Our target is a protein from Planctomycetota that carries a HicB-like antitoxin domain, of the kind found in bacterial toxin-antitoxin systems. The site spans its N-terminal helix, a second helix, and the strands and loops alongside. Everything that follows, structures and binding outcomes alike, comes from computation, and none of it from an assay.

Here is the target: MQSKDLTKILKEDVLRKAEKIVAGYKITIEPNQRFSFVGSAVEFPTVLGRGKTQEECLKDTQEALKVAAATMLHFGGNPPKPAPAQSRTEQVNVRVTSAEKDLMTKAAKSLGFRGVGDFIRNTIMECVKSITGA

And here is our starting design, an 81-residue minibinder: SLDFLTVSQMIHLGNALFFIVDQSSDVKELRGARAMMKVLAKAIRKKPPEEQEEIRDMLVLGPDNAGFDDPEKSVDDFLAL

Co-folded model of the target and the binder:
Amino acid sequence: MQSKDLTKILKEDVLRKAEKIVAGYKITIEPNQRFSFVGSAVEFPTVLGRGKTQEECLKDTQEALKVAAATMLHFGGNPPKPAPAQSRTEQVNVRVTSAEKDLMTKAAKSLGFRGVGDFIRNTIMECVKSITGA
Amino acid sequence: SLDFLTVSQMIHLGNALFFIVDQSSDVKELRGARAMMKVLAKAIRKKPPEEQEEIRDMLVLGPDNAGFDDPEKSVDDFLAL
């Protein structure tokens, strides 16, 4: 029972604010061979929860998201706003070699993108537009 | 220190810091997050080896690999801070 220990580094008002923000995130829970269930939200791609049951996984994912939002608030940042239903609600994962990631990272920086993910999305969507006329 | 955190709290905080380092353009936020990563890594290294492995399995590095050069070694590089 050490959940209150985080208040030593993340003040209660910051945690309450984070909790309200993350309440708007949609959580996806998926079966996973290693962890039984894994939970995620598109707003925080690197933030995962886990649990042996869907209920445990949901609770762990909610806590993980609250911690992430609170950590950003703690350092003066702003957590991502909840994604609209029809905007970036989908995630496509691909494994790349370290050499590929290095090239993508350098290209993203050179072209002024905020990160590799933003670079990938914009570059692929430009290609899609050229094919479909959209 | 962050020695008082549970395994789950260390995972949650670690992944939050990785997100900040990968996505933030705010110098102050980045400086704070990187400083806390160092403190967290020290706390994780004090955990028993089986708990360190549990944490390692759940850490997720973002597209910028949290600023580490080699994605295959990035968790090792983090834990060595």

The binder's first helix lies along the target's helix from Asp60 to Phe75 and against the loop around Thr46. Its second helix reaches the target's Phe75, its third sits by Arg34, Phe35, Leu48 and Arg50, and its N-terminal tail rests on the target's first helix. Each candidate makes one change to the binder and is compared with the running best, initially this design.

We begin with A16Q, and with it applied, binding is predicted to be maintained. The binder's Ala16, in the first helix, packs against the target's Ala68 and Thr71. Glutamine touches the same pair, though the binder sits in a different pose. We keep alanine.

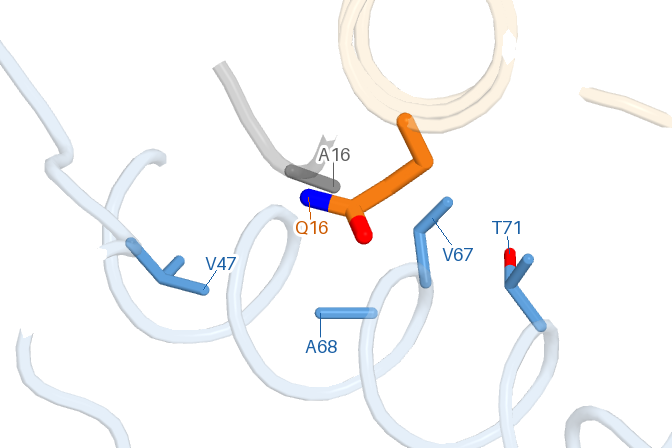
A16Q is shown with the old side chain in gray, the new one in orange, and the target's Val47, Val67, Ala68 and Thr71 in blue. Throughout, dashed lines are the polar contacts of just the one model drawn; the text counts only contacts that most of the models share.

In the G32T variant, the modelled interaction is greatly weakened. Gly32, in the binder's second helix, only grazes the target's Phe75. Threonine packs against that ring, and the binder adds contacts with the target's Ile9 and Phe75 elsewhere. Those gains don't explain the loss, though a branched side chain may crowd a spot where glycine leaves room. Glycine stays.

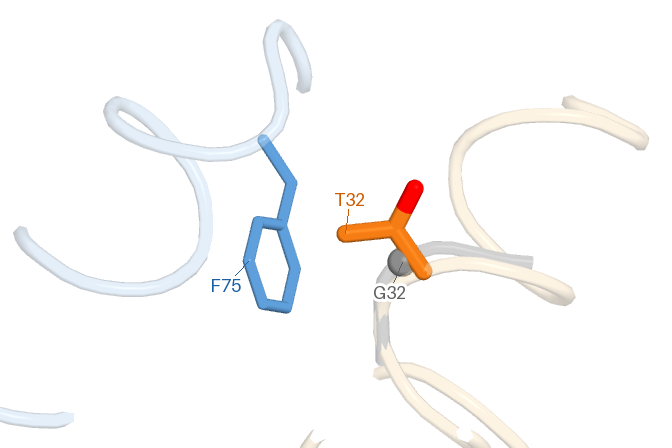
G32T is shown beside the target's Phe75, with the old binder laid onto the new pose.

Set against the running best, A16I is predicted to bind about equally well. Isoleucine keeps alanine's contacts with the target's Ala68 and Thr71 and adds Val67, again in a different pose. Extra bulk here, polar or hydrophobic, seems to be accommodated without reward, so we pass on it.

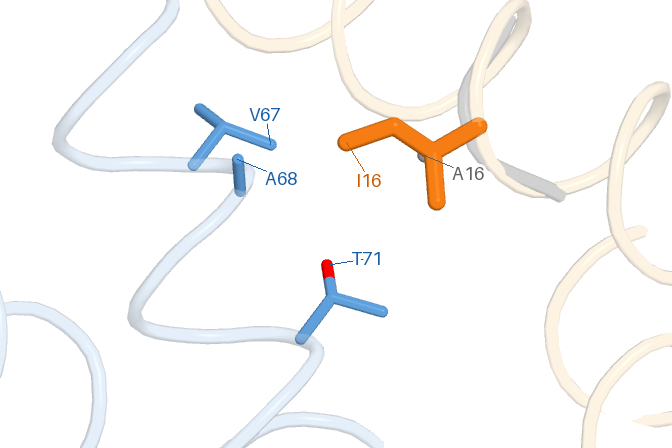
A16I is shown with the target's Val67, Ala68 and Thr71, the old binder laid onto the new pose.

With F19L, predicted binding is reduced. The binder's Phe19, in the first helix, spans a hydrophobic patch formed by the target's Phe44, Pro45, Met72 and Pro80, and leucine reaches only Phe44. The pose also shifts, costing the binder's Asn15 its backbone hydrogen bond to the target's Thr46 and reshuffling other contacts. That rearrangement may matter more than the missing ring. We retain phenylalanine.

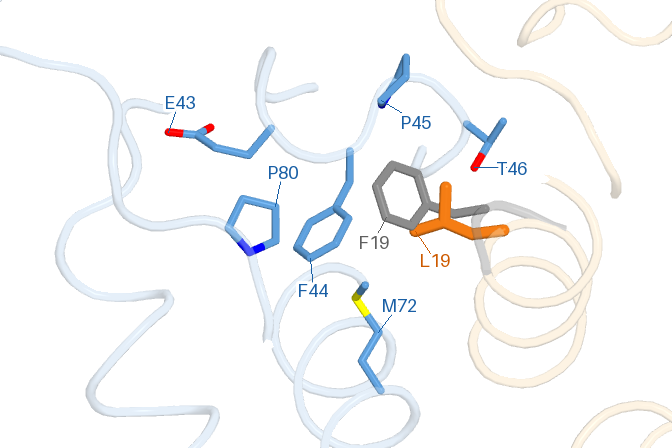
F19L is shown among the target's Phe44, Pro45, Thr46, Met72 and Pro80.

In the E29M variant, the computed interaction is strengthened. Glu29, in the binder's second helix, lays a charged side chain against the target's Phe75. Methionine keeps that contact and extends to Met72 and Gly77, while the binder's third helix gives up a little packing. A plausible reading is that this nonpolar corner prefers an uncharged neighbour. This becomes the running best.

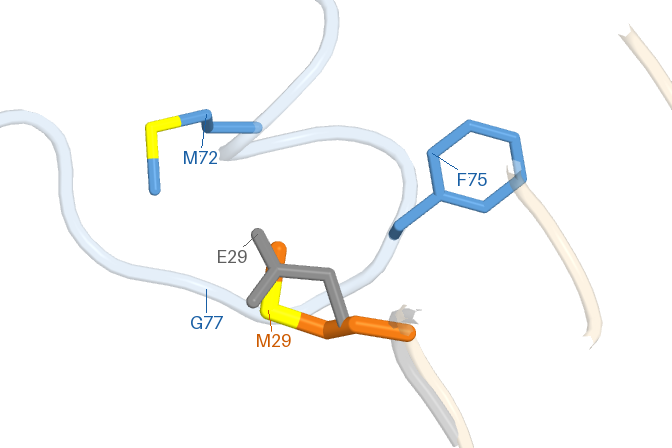
E29M is shown next to the target's Met72, Phe75 and Gly77.

Next comes N15Q, whose predicted binding is judged better. The binder's Asn15, in the first helix, hydrogen-bonds to the target's Thr46 through both backbone and side chain, and packs on Thr46 and Val47. Glutamine keeps the backbone bond, but its longer side chain packs on Val47 and Leu48 and bonds to the Leu48 backbone. The binder's Asn65 also gains a hydrogen bond to the backbone of the target's Pro45. Reaching Leu48 may be what helps. We carry N15Q forward with E29M.

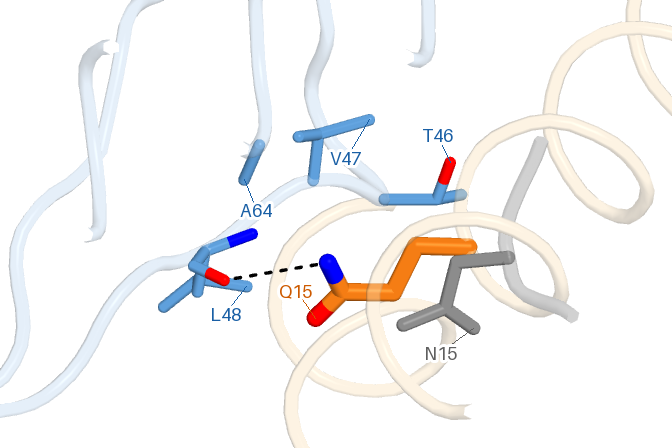
N15Q is shown along the target's Thr46, Val47 and Leu48.

With Q9Y, binding is expected to hold steady. The binder's Gln9, early in the first helix, touches the target's Leu6 and hydrogen-bonds to the Gln2 backbone. Tyrosine keeps Leu6, packs on Glu63 and Val67, and bonds to Glu63 instead. It looks like an even trade, and glutamine stays.

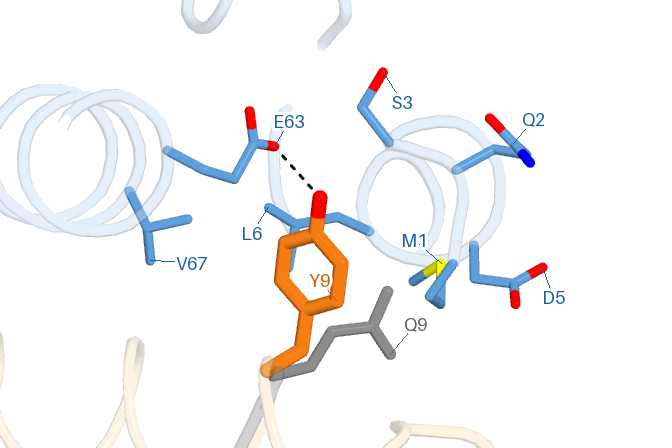
Q9Y is shown with the target's Gln2, Leu6, Glu63 and Val67.

In the F18M variant, the modelled interaction is preserved. Phe18, in the binder's first helix, just brushes the target's Thr46, and methionine finds no lasting partner. There is apparently little to lose here, and the running best stands.

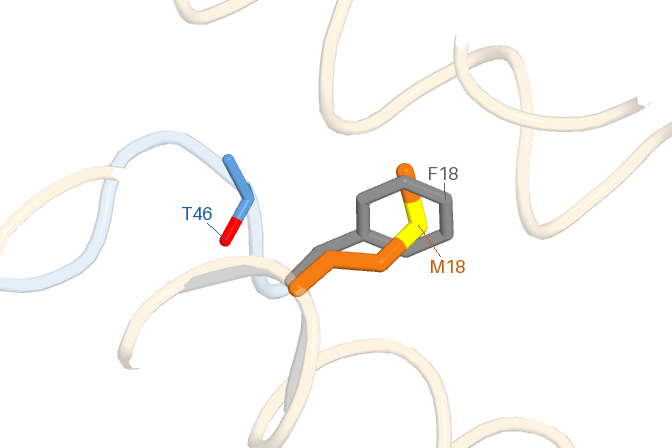
F18M is shown near the target's Thr46.

For A66W, predicted binding comes out roughly equivalent. Ala66, in the binder's third helix, touches the target's Pro45, and tryptophan adds Thr46 and Gln91. But the binder loses the Asn65 hydrogen bond and Phe19's contact with the target's Pro80, so gains and losses may cancel. We keep alanine.

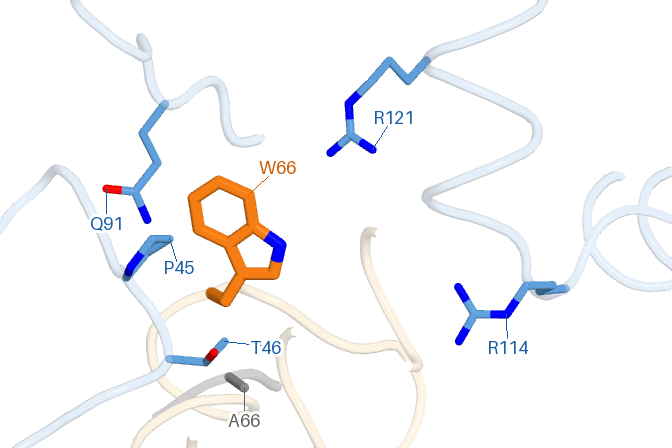
A66W is shown with the target's Pro45, Thr46 and Gln91.

Apply M29Q, and binding is predicted to stay about the same. Glutamine touches only the target's Phe75, giving up methionine's contacts with Met72 and Gly77. Glutamate also touched only Phe75, so the earlier gain probably owes more to removing the charge than to wider packing. Methionine remains.

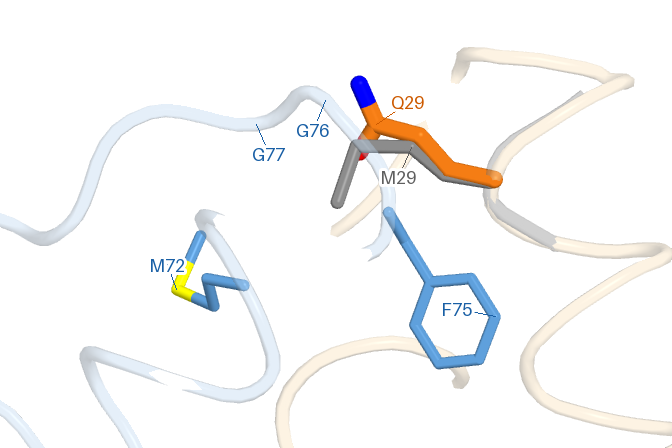
M29Q is shown beside the target's Met72, Phe75 and Gly77.

In the Q15L variant, the computed interaction holds. Leucine keeps the backbone hydrogen bond to the target's Thr46 and the packing on Val47 and Leu48, but cannot make glutamine's side-chain bond. That bond therefore looks dispensable. What both residues share, and asparagine lacks, is contact with Leu48. We stay with glutamine.

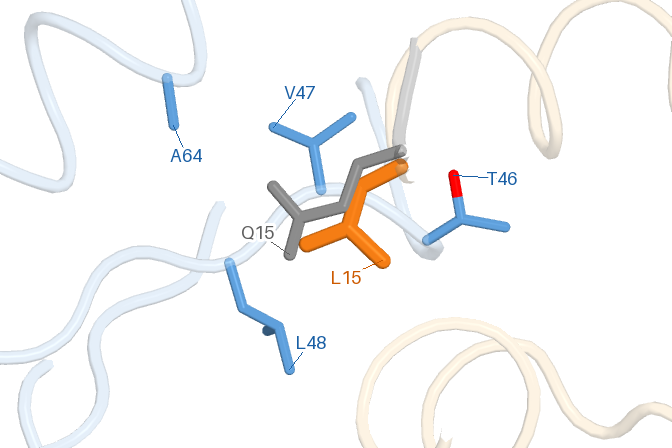
Q15L is shown against the target's Thr46, Val47 and Leu48.

Compared with the running best, F19A is predicted to bind about as well. Alanine keeps the target's Phe44 and a backbone hydrogen bond to Thr46, but loses Pro45, Met72 and Pro80. Why should leucine cost something when alanine doesn't? The side-chain contacts don't tell us. The binder now carries Met29 and Gln15, and this time the pose holds, so the ring may be optional in this setting. Phenylalanine stays.

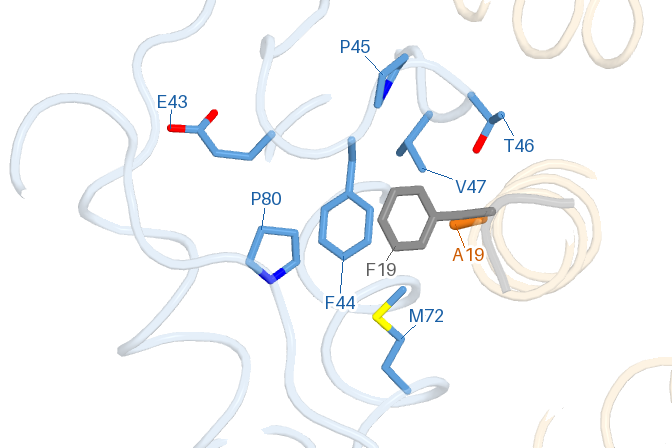
F19A is shown among the target's Phe44, Pro45, Thr46, Met72 and Pro80.

With H12R, expected binding is maintained. His12, in the binder's first helix, hydrogen-bonds to the target's Asp60 and packs on Glu63, Ala64 and Val67. Arginine keeps the packing and forms a salt bridge with Asp60. Either seems to satisfy the acid, so we keep histidine.

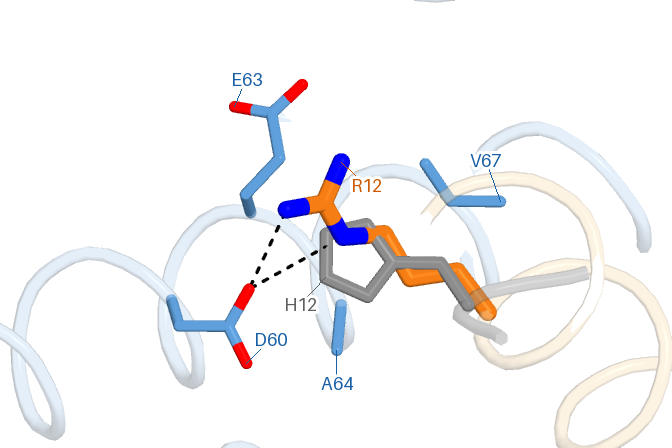
H12R is shown with the target's Asp60, Glu63, Ala64 and Val67.

In the F4D variant, the modelled interaction is essentially unchanged. Phe4, in the binder's tail, lies on the target's Asp5, Lys8 and Ile9. Aspartate swaps that packing for a salt bridge with Lys8, while sitting near the like charge of Asp5. These effects may offset one another, and we don't adopt it.

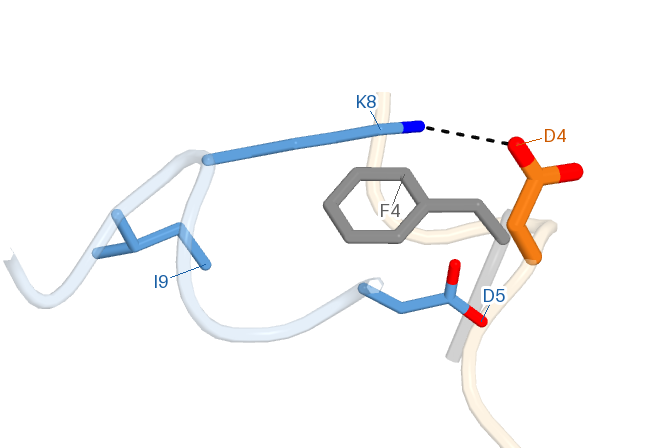
F4D is shown near the target's Asp5, Lys8 and Ile9.

Turning to E54K, predicted binding is on a par with the running best. Glu54, in the binder's third helix, packs against the target's Arg50 and forms a salt bridge with it. Lysine makes no stable contact, and some binder packing on the target's Phe35 and Leu48 goes too. Perhaps the bridge is worth little because water competes for both charges. Glutamate stays.

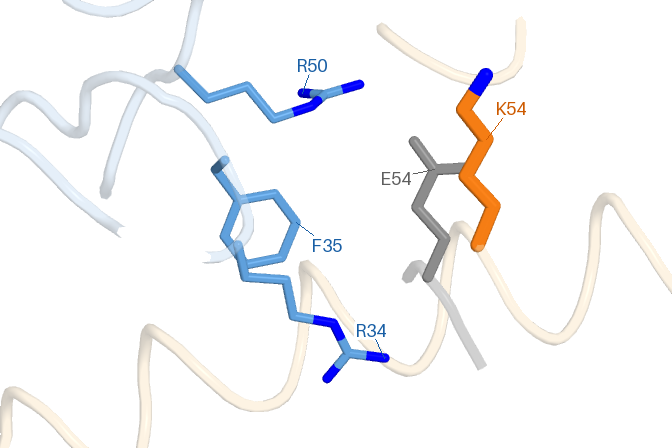
E54K is shown with the target's Arg34, Phe35 and Arg50.

With F4Y, binding is again predicted to be maintained. Tyrosine touches only the target's Lys8, letting go of Asp5 and Ile9. Taken with the aspartate result, this suggests a permissive tail position, and we leave it as phenylalanine.

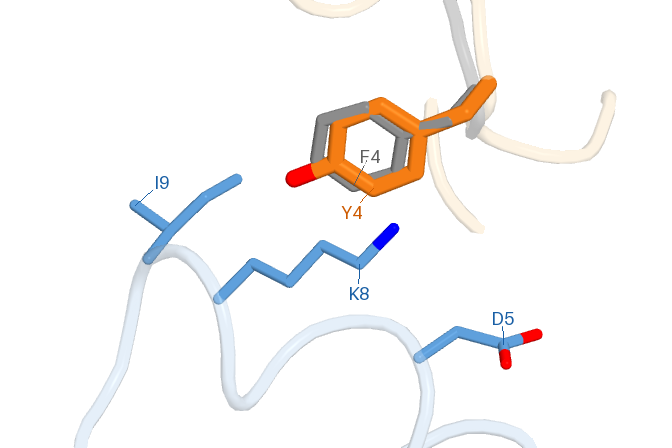
F4Y is shown beside the target's Asp5, Lys8 and Ile9.

In the M36F variant, the computed interaction is preserved. Met36, in the binder's second helix, bridges the target's Ile9 and Phe75, and phenylalanine does the same. Either hydrophobic side chain seems to serve, so methionine remains.

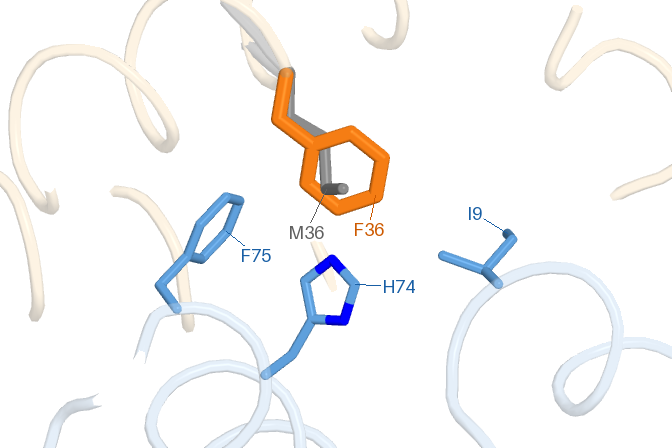
M36F is shown with the target's Ile9, His74 and Phe75.

That leaves the design carrying E29M and N15Q as the best overall. It is predicted to bind far better than the start, with a confidently modelled interface.

Here is its sequence: SLDFLTVSQMIHLGQALFFIVDQSSDVKMLRGARAMMKVLAKAIRKKPPEEQEEIRDMLVLGPDNAGFDDPEKSVDDFLAL

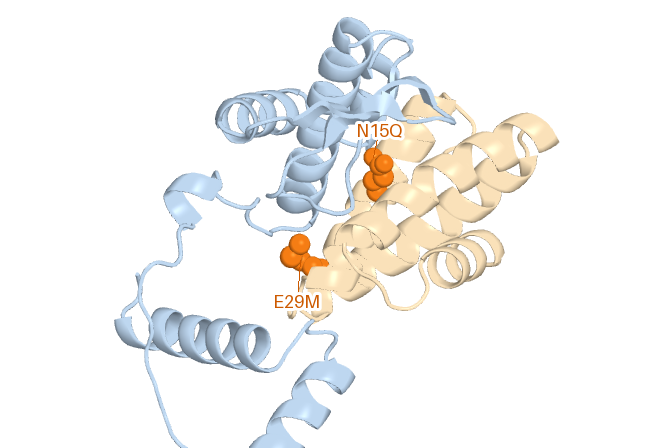
The final complex is shown with the target in pale blue, the binder in pale orange, and the E29M and N15Q side chains as orange spheres.

So what does this target want? The predictions favor an uncharged side chain at binder position 29, methionine or glutamine, against the target's Phe75. At position 15 they favor one that reaches the target's Val47 and Leu48, glutamine or leucine, while the backbone bonds to Thr46.

Around those, the modelled interface rests on histidine or arginine at binder position 12 facing the target's Asp60, nothing larger than alanine needed at 16, and a hydrophobic residue at 36 between the target's Ile9 and Phe75. The binder's Phe19 covers the target's Phe44 patch, although alanine is tolerated in the improved design. The binder's Ile20, Met58 and Leu61 add hydrophobic packing, but are untested. Positions 4, 9, 18, 54 and 66 accept the substitutions tried without predicted gain.

Above all, the predictions argue against threonine in place of the binder's Gly32. They also disfavor glutamate at 29, asparagine at 15 and, at least in the starting design, leucine at 19. And on this surface, adding contacts does not by itself improve predicted binding.